The starting design is an antibody Fv modelled against the sulfur carrier protein ThiS from a Gemmatimonadota bacterium. Its CDR-H3 lies across the target's loops and the start of a short helix, while the light-chain CDRs cover the neighbouring strands.

The target sequence is: MGECIVNGKARPLGSPVALLSLLSDLGLESRWALIELNGEPVDRASYDSTMIQDGDRLEIATPMAGG

The starting sequence is: VH: EVQLVESGGGVVQPGRSLRLSCAASGFTFSDFDMHWVRQAPGRGLEWVAVISDDGSETHYVDSVKGRFTISRDNSKNTLYLQMNSLRAEDTAVYFCASLSTPTRPGKDYWGQGTLVTVSS VL: DIQMTQSPSSLSASVGDRVTITCRASQSIEKFLNWYQQKPGKAPNLLIFAAKHLKSGVPSRFSGSGSGTEFTLTISSLQPEDFAAYYCLQLGETSSTFGQGTRLEIK

Predicted starting complex, target first:
């Protein structure tokens, strides 16, 4: 069984999943989340075509509300 | 080639109104939040307002709330700023921009600005 | 709203110098900070987004670092074309804030 790392924590990965599906499962569908895949920012236009595979590392950050 | 072209600037008296327009081309306008940013002569940049890509959300800097209205027409690839009750401190070059955001990283587009002068 | 304090307000340096400009946020903004360069009479140009990512086409002598409340733009070897104003921008969902700017003058 494969796994990916999300914010430093291992997550089981039975098969590759689209980034958009993973974000939905994590409850992280904010228009303001910064998603870095293996150190590179991902544009939201690519979320449904970006596949998360065994060994991938995701760093996800959300902004603090300013007001 | 991405282009943002502002228009509608000019010299007006305090208390009057102006409407700025920004014509967009070379990118999918409806995919981007749009901003107005202003710069008073010899001064720094000040963020003014944002409108979400579909136009459903707007936000403003406190100094213009109730006086300025940001809007967009995605069918015309055009951003607007209605400026009412203008004051001397609104004098600035007004830039139309799409700012690099977390979900559109590195996609940052600016116009060349249009000058608004508010003086009696 | 978040206050951005940018320092120094002005700086004189020679070609080849290493230059550092700092922005501090009044509360954590995570990595949601852009750096801009602006030349007189022109629109700002993005240099760095998300605190550390170099925009495509920007020379590698520019770098960004920091997270949370303290951020730094570094120019490793100043060039004559780097004479400009520099601004940080805090990006927020409902509002955004520029620092006051740094004028970089070449001796």
């Amino acid at each position: 069984m494969g796994e990916c790392i999300v914010n430093g924590k291992a997550r089981p990965l039975g098969s590759p999943v689209a980034l958009l599906s993973l974000l939905s499962d994590l409850g992280l569908e904010s228009r303001w989340a910064l998603i870095e895949l293996n150190g590179e920012p991902v544009d939201r236009a690519s979320y449904d075509s970006t596949m998360i595979q065994d060994g991938d590392r995701l760093e996800i950050a959300t902004p603090m509300a300013g007001g | 080639e991405v282009q943002l072209v502002e228009s509608g600037g000019g010299v007006v008296q305090p208390g009057r109104s102006l409407r700025l327009s920004c014509a967009a081309s070379g990118f999918t306008f409806s995919d981007f939040d749009m901003h107005w940013v202003r710069q008073a002569p010899g001064r720094g940049l000040e963020w003014v307002a944002v409108i979400s890509d579909d136009g459903s959300e707007t936000h403003y800097v406190d100094s213009v709330k109730g006086r300025f209205t940001i809007s967009r027409d995605n069918s015309k690839n055009t951003l607007y700023l209605q400026m009412n009750s203008l004051r001397a401190e609104d004098t600035a070059v007004y830039f139309c921009a799409s700012l690099s955001t977390p979900t559109r990283p590195g996609k940052d587009y600016w116009g060349q600005g249009t000058l608004v002068t508010v003086s009696s | 709203d978040i206050q951005m304090t940018q320092s120094p307000s002005s700086l004189s340096a020679s070609v080849g110098d290493r230059v550092t400009i700092t922005c501090r946020a009044s509360q954590s903004i995570e990595k949601f900070l852009n750096w801009y360069q602006q030349k007189p009479g022109k629109a700002p140009n993005l240099l760095i987004f998300a605190a550390k990512h170099l925009k495509s086409g920007v020379p590698s002598r520019f770098s960004g670092s920091g997270s949370g409340t303290e951020f730094t733009l570094t120019i490793s070897s100043l060039q004559p074309e780097d004479f400009a104003a520099y601004y940080c921008l805090q990006l927020g969902e409902t509002s955004s804030t520029f620092g006051q700017g740094t004028r970089l003058e070449i001796k």

Antibody residues carry the prefix VH or VL, and residues without a prefix belong to the target. Numbering runs sequentially along each chain and follows no antibody scheme. All structures and outcomes here come from computational prediction of the interface, not from measurement.

In CDR-H3, VH Thr101, VH Pro102 and VH Thr103 gather around Trp32, and VH Pro105 rests on the stretch from Pro41 to Asp43. VL Phe32 covers Leu34 and the segment from Ala61 to Pro63. Salt bridges border this packing: VH Asp33 with Arg31, VH Asp53 with Arg44, VH Arg104 and VH Lys107 with Asp43, and VL Lys31 with Glu36. Each mutant is built from the best design so far, called the parent sequence, and is compared with it.

The first mutant carries VH R104E in CDR-H3. The way I see it, this is a predicted loss for binding. The arginine packs against Asp43 and Arg44 and pairs with the aspartate, despite sharing the charge of Arg44. With glutamate, no reliable binding pose emerges. An acid might seem a good partner for Arg44, but replacing attraction to Asp43 with repulsion probably matters more.

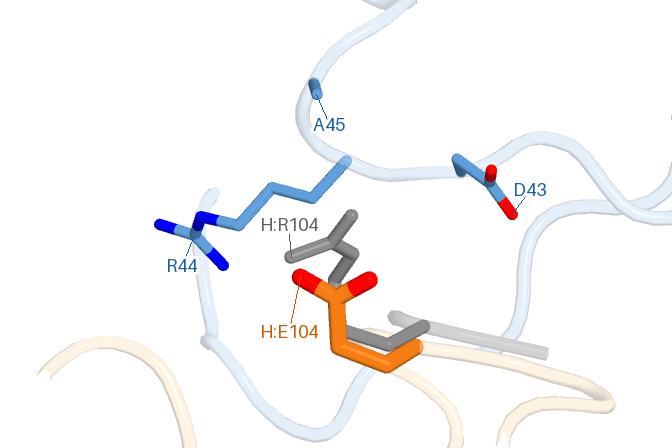
VH R104E is shown beside Asp43, Arg44 and Ala45, with the old side chain in gray, the new one in orange and target residues in blue. Each close-up shows one of several predicted models, with close polar atoms joined by dashes; the description keeps to bonds found in a majority of the models.

I'd call VL K31W, in CDR-L1, a loser for predicted binding. The lysine forms a salt bridge with Glu36, whereas tryptophan lies against Leu34 and Ala61. Meanwhile, VL Phe32 loses Ala61 and VH Thr101 loses Trp32. The added hydrophobic surface apparently cannot repay the missing charge pair and the disturbed packing.

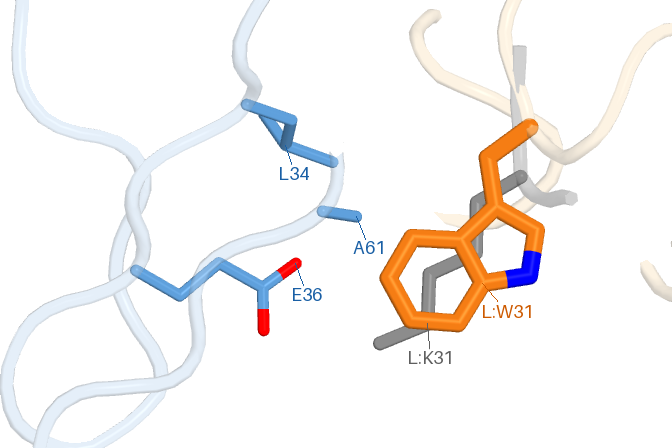
VL K31W is shown with Leu34, Glu36 and Ala61.

The VL L91I mutant, in CDR-L3, is built from the parent sequence, and it is predicted to be the stronger binder. Leucine and isoleucine both pack against Trp32, so the contacts do not explain the gain. Isoleucine branches closer to the backbone and may shape the loop differently. The edit is carried forward.

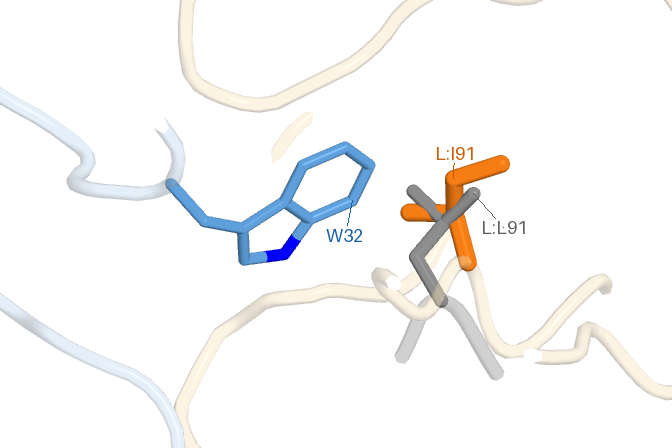
VL L91I is shown next to Trp32.

The predicted affinity conferred by VL E30L, in CDR-L1, exceeds that of the parent sequence. Glutamate only grazes Ala61 and Thr62, while leucine settles onto Thr62 and Pro63, taking over the Thr62 contact from VL Phe32. This uncharged patch offers a carboxylate no ionic partner and plausibly suits an aliphatic side chain better. The parent sequence now holds both VL L91I and VL E30L.

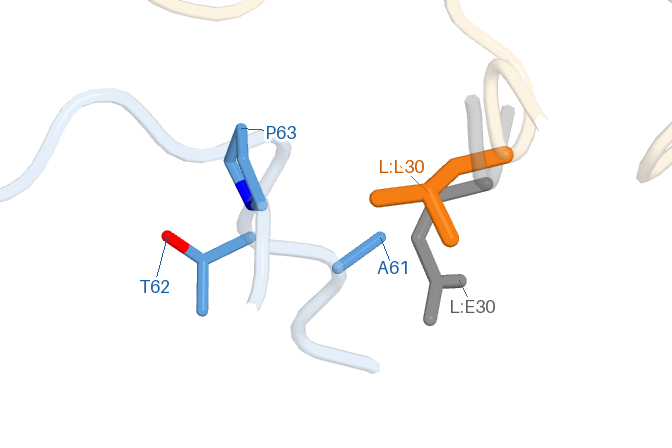
VL E30L is shown with Ala61, Thr62 and Pro63.

The way I see it, VL E93V in CDR-L3 is a large loss for modelled binding. Valine keeps the glutamate's contact with Trp32 and adds Ala65, and VH gains contacts with Arg31 and Pro63. However, VL Leu30 leaves Thr62 and Pro63, and VL Phe32 leaves Trp32. The trade suggests that CDR-L1 packing is worth more than the contacts that replace it.

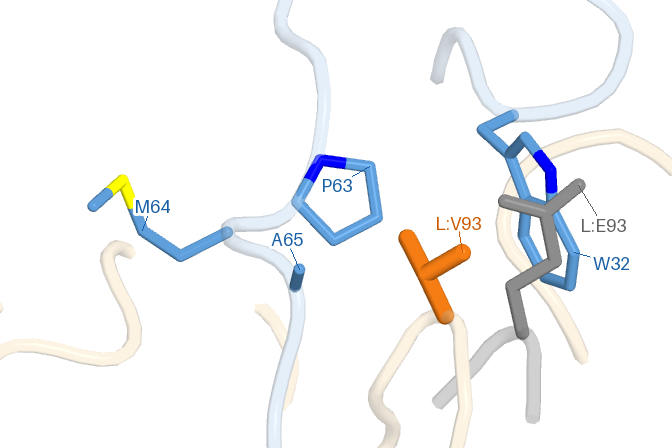
VL E93V is shown with Trp32, Pro63, Met64 and Ala65.

I'd call VH P102R, in CDR-H3, a loser by a wide margin for predicted binding. Arginine touches Trp32, Ala33 and Leu34, just as proline does. Elsewhere, VH Thr103 gains a hydrogen bond to Arg44, VL Phe32 shifts from Trp32 to Leu34, and VL Leu30 loses Pro63. A compact ring that stiffens the loop probably fits this nonpolar patch better than a long, flexible, charged chain.

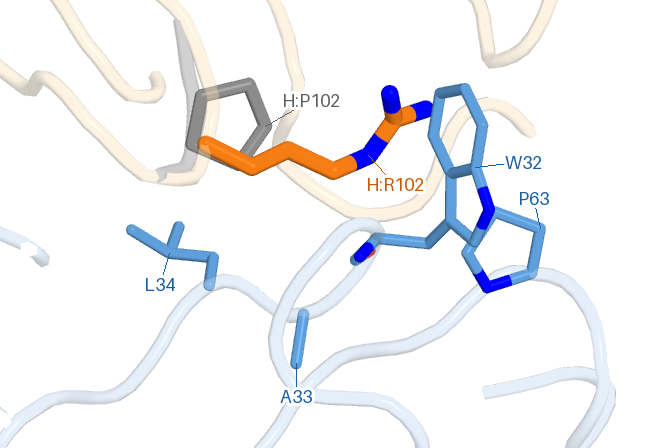
VH P102R is shown with Trp32, Ala33, Leu34 and Pro63.

The VL F32Y mutant adds a hydroxyl to CDR-L1, and it is computed to be much the weaker binder. Phenylalanine packs against Trp32, Ala61 and Pro63. Tyrosine hydrogen-bonds to the backbones of Trp32 and Ala61 and rests on Leu34 and Pro63. VH gains contacts with Arg31, but VL Leu30 loses Pro63. A buried hydroxyl must give up its water, and here its new bonds seem not to cover that cost and the altered packing.

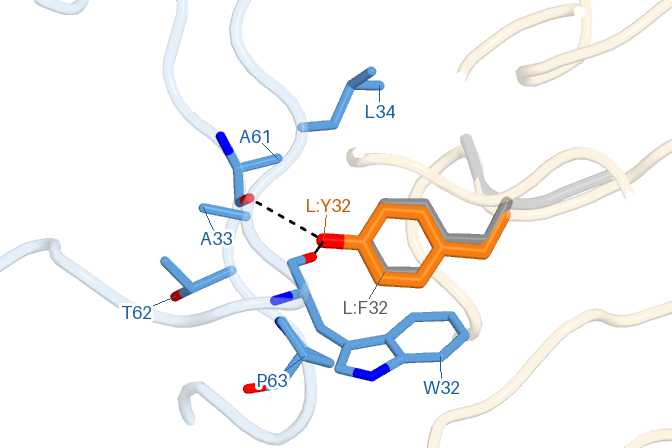
VL F32Y is shown among Trp32, Ala33, Leu34, Ala61, Thr62 and Pro63.

The expected affinity with VL G92M, in CDR-L3, trails far behind that of the parent sequence. Glycine only brushes Trp32, and the methionine mutant cannot be placed on the target with confidence. The position may lack room for a side chain, or the loop may need a backbone conformation that glycine adopts most easily.

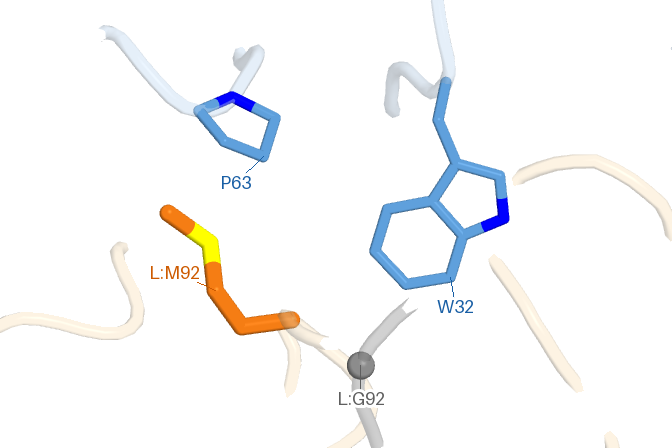
VL G92M is laid onto the parent's pose, near Trp32 and Pro63.

As I see it, VL E93K is a non-event for predicted binding. Lysine lies against Trp32 as glutamate does, and the other contacts hold. Since reversing the charge makes little difference, the methylene groups common to both residues may be what Trp32 uses. The parent sequence keeps its glutamate.

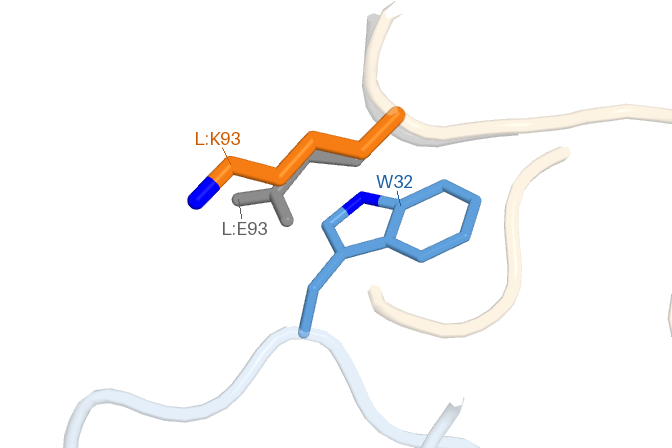
VL E93K is shown next to Trp32.

I'd call VH T103Y, in CDR-H3, neutral for modelled binding. Tyrosine preserves the threonine's packing against Trp32 and Arg44 and its backbone hydrogen bond with Arg44. It also packs against and hydrogen-bonds to Arg31, which regains a salt bridge with VH Asp33 that the parent lacks, while VL Phe32 loses Ala61. Either these changes cancel or contacts with Arg31 add little. The edit is not kept.

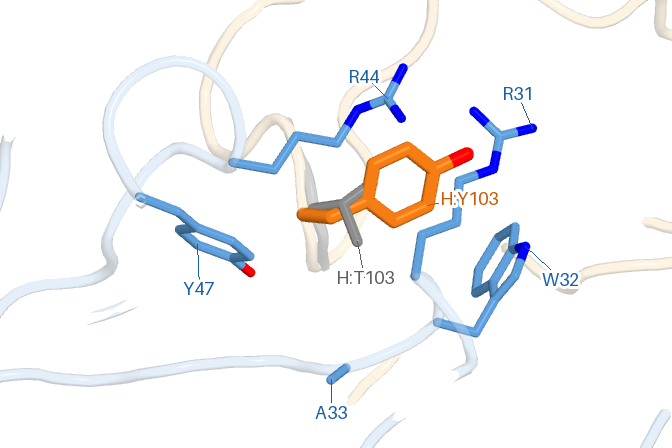
VH T103Y is shown with Arg31, Trp32, Ala33, Arg44 and Tyr47.

The VL G92I mutant is built from the same parent sequence, and it is predicted to be a far weaker binder. Where glycine makes glancing contact with Trp32, isoleucine leaves the complex without a dependable pose. A flexible side chain and a branched one now give the same result, which strengthens the inference that glycine's small size or backbone freedom matters.

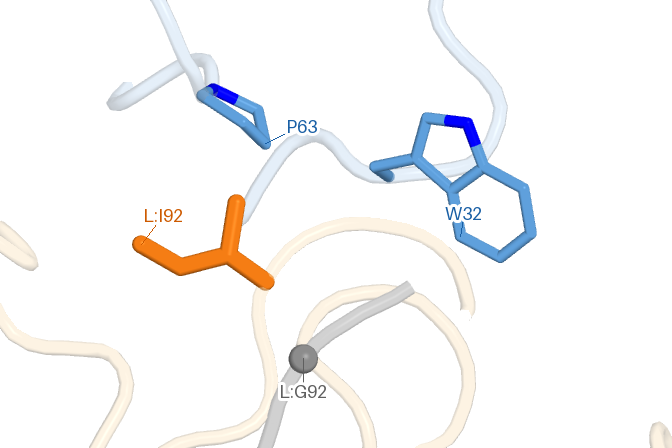
VL G92I is shown near Trp32 and Pro63.

The computed affinity with VL I91L, which restores the starting leucine, falls far short of the parent's. In the current parent, VL Ile91 has no consistent contact with the target. Leucine does reach Trp32, and VH Asp33, VH Asp53 and VH Thr103 gain polar contacts with Arg31, so the contacts again fail to explain the result. Isoleucine is favored both with and without VL Leu30, perhaps because it supports the surrounding loops.

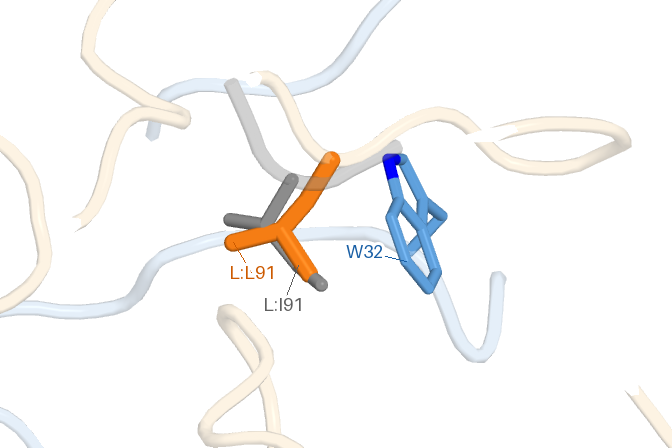
VL I91L is shown next to Trp32.

The way I see it, VL K31S is a large predicted loss for binding. Lysine lays its aliphatic stem against Leu34 and pairs its charged tip with Glu36. Serine is short and neutral, and it scarcely reaches Leu34. Both serine and tryptophan give up the salt bridge, which points to the charge pair as the valuable feature.

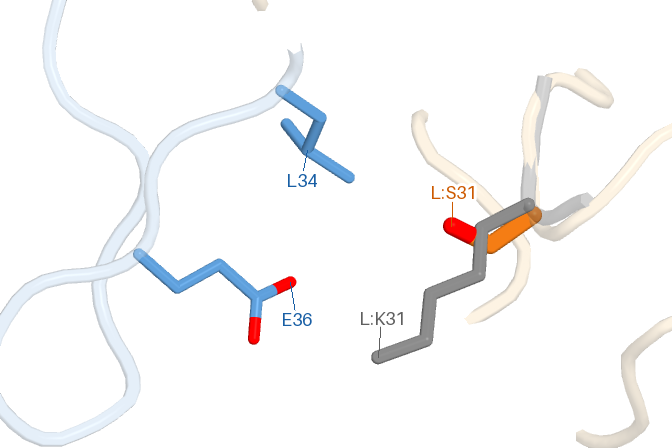
VL K31S is shown with Leu34 and Glu36.

I'd call VL F32N a heavy loser for computed binding. The phenyl ring spans Trp32, Ala61 and Pro63, whereas asparagine holds no lasting contact with the target. VH Asp33 and VH Thr103 pick up Arg31, evidently without making up the difference. Taken with the tyrosine mutant, this suggests a site that prefers a large and wholly nonpolar side chain.

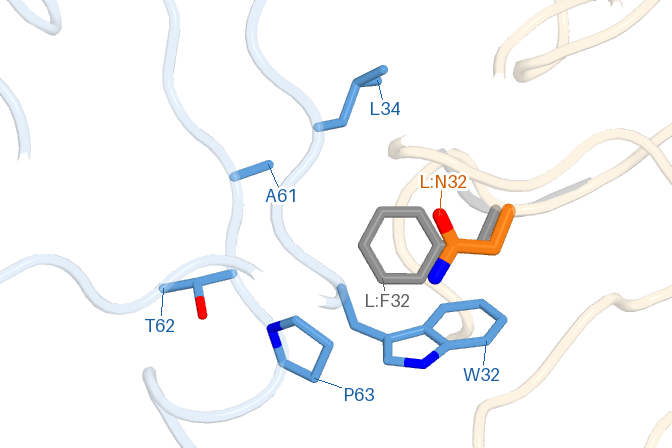
VL F32N is shown with Trp32, Leu34, Ala61, Thr62 and Pro63.

The VL E93Q mutant exchanges an acid for its amide, and it is modelled as the weaker binder. Glutamate simply packs against Trp32. Glutamine also hydrogen-bonds to Trp32 and the Pro63 backbone and extends along Pro63, Met64 and Ala65, while VH gains contacts with Arg31 and Pro63. Yet VL Leu30 loses Thr62 and Pro63, and VL Phe32 loses Trp32. Valine causes the same losses and lysine does not, so reaching toward the target's tail may come at the expense of CDR-L1.

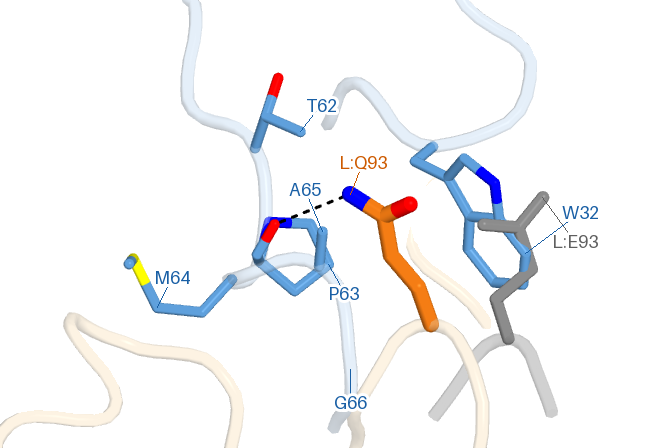
VL E93Q is shown with Trp32 and the segment from Thr62 to Gly66.

The predicted affinity conferred by VH R104N trails the parent's by a wide margin. Arginine packs against Asp43 and forms a salt bridge with it, but asparagine hardly touches it. VL Leu30 also loses Thr62 and Pro63, although new contacts form elsewhere with Arg31 and Leu34. Neither an acid nor a neutral amide serves here, so the position probably needs both reach and positive charge.

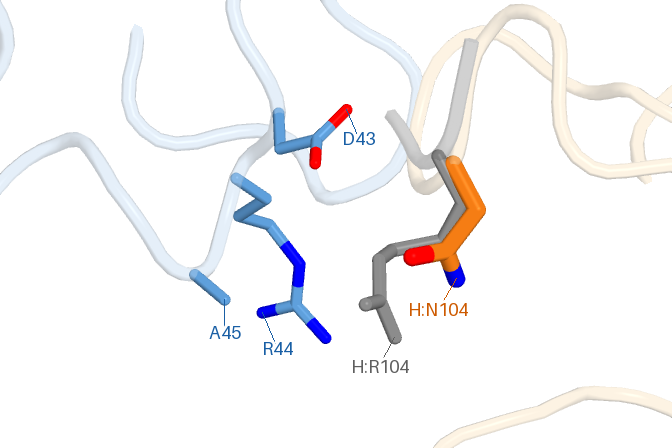
VH R104N is shown beside Asp43, Arg44 and Ala45.

As I see it, VL H53R in CDR-L2 is a large loss for expected binding. Histidine hydrogen-bonds to Glu36 and rests against Pro41, while the arginine mutant yields no trustworthy pose. Arginine could in principle pair with Glu36, but it may be too long for the space, and it would add positive charge where VL Lys31 already supplies it.

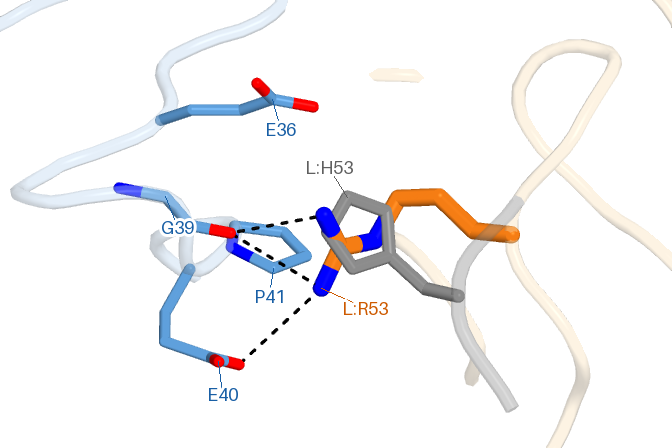
VL H53R is shown with Glu36, Gly39, Glu40 and Pro41.

The best design overall carries VL E30L and VL L91I, with VH unchanged. It is predicted to bind far better than the starting design, and its interface is modelled with confidence.

Its sequence is: VH: EVQLVESGGGVVQPGRSLRLSCAASGFTFSDFDMHWVRQAPGRGLEWVAVISDDGSETHYVDSVKGRFTISRDNSKNTLYLQMNSLRAEDTAVYFCASLSTPTRPGKDYWGQGTLVTVSS VL: DIQMTQSPSSLSASVGDRVTITCRASQSILKFLNWYQQKPGKAPNLLIFAAKHLKSGVPSRFSGSGSGTEFTLTISSLQPEDFAAYYCLQIGETSSTFGQGTRLEIK

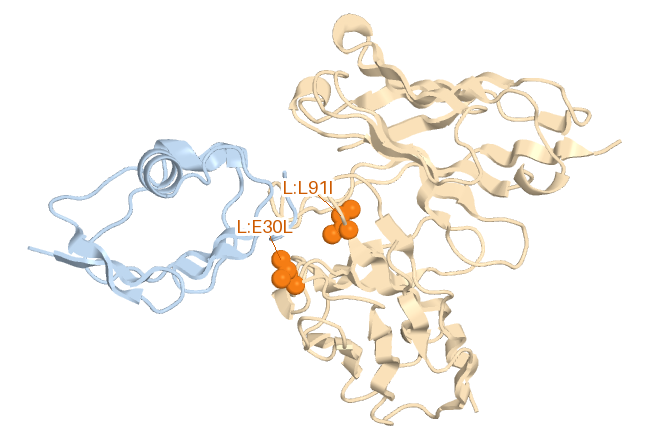
The final complex is shown with the target in pale blue, the antibody in pale orange and the side chains changed by VL E30L and VL L91I as orange spheres.

Against this target, the predictions favor nonpolar packing over Trp32, Leu34 and the segment from Ala61 to Pro63. That packing calls for a rigid proline at VH 102, an aliphatic leucine at VL 30 and an unsubstituted phenyl ring at VL 32. They also favor well-fitted partners for the target's acids: VH Arg104 for Asp43, alongside the untested VH Lys107, and VL Lys31 and the compact VL His53 for Glu36. In CDR-L3 they prefer isoleucine at VL 91 and glycine at VL 92, although neither makes much direct contact. There is some latitude at VL 93, which accepts glutamate or lysine, and at VH 103, which accepts threonine or tyrosine.

The predictions argue against removing the salt bridges to Asp43 or Glu36, placing polar groups in the nonpolar patch, and adding bulk at VL 92. They give little reward for extra contacts with Arg31 or the target's tail, especially when CDR-L1 gives up its hold on Trp32, Thr62 and Pro63 in exchange.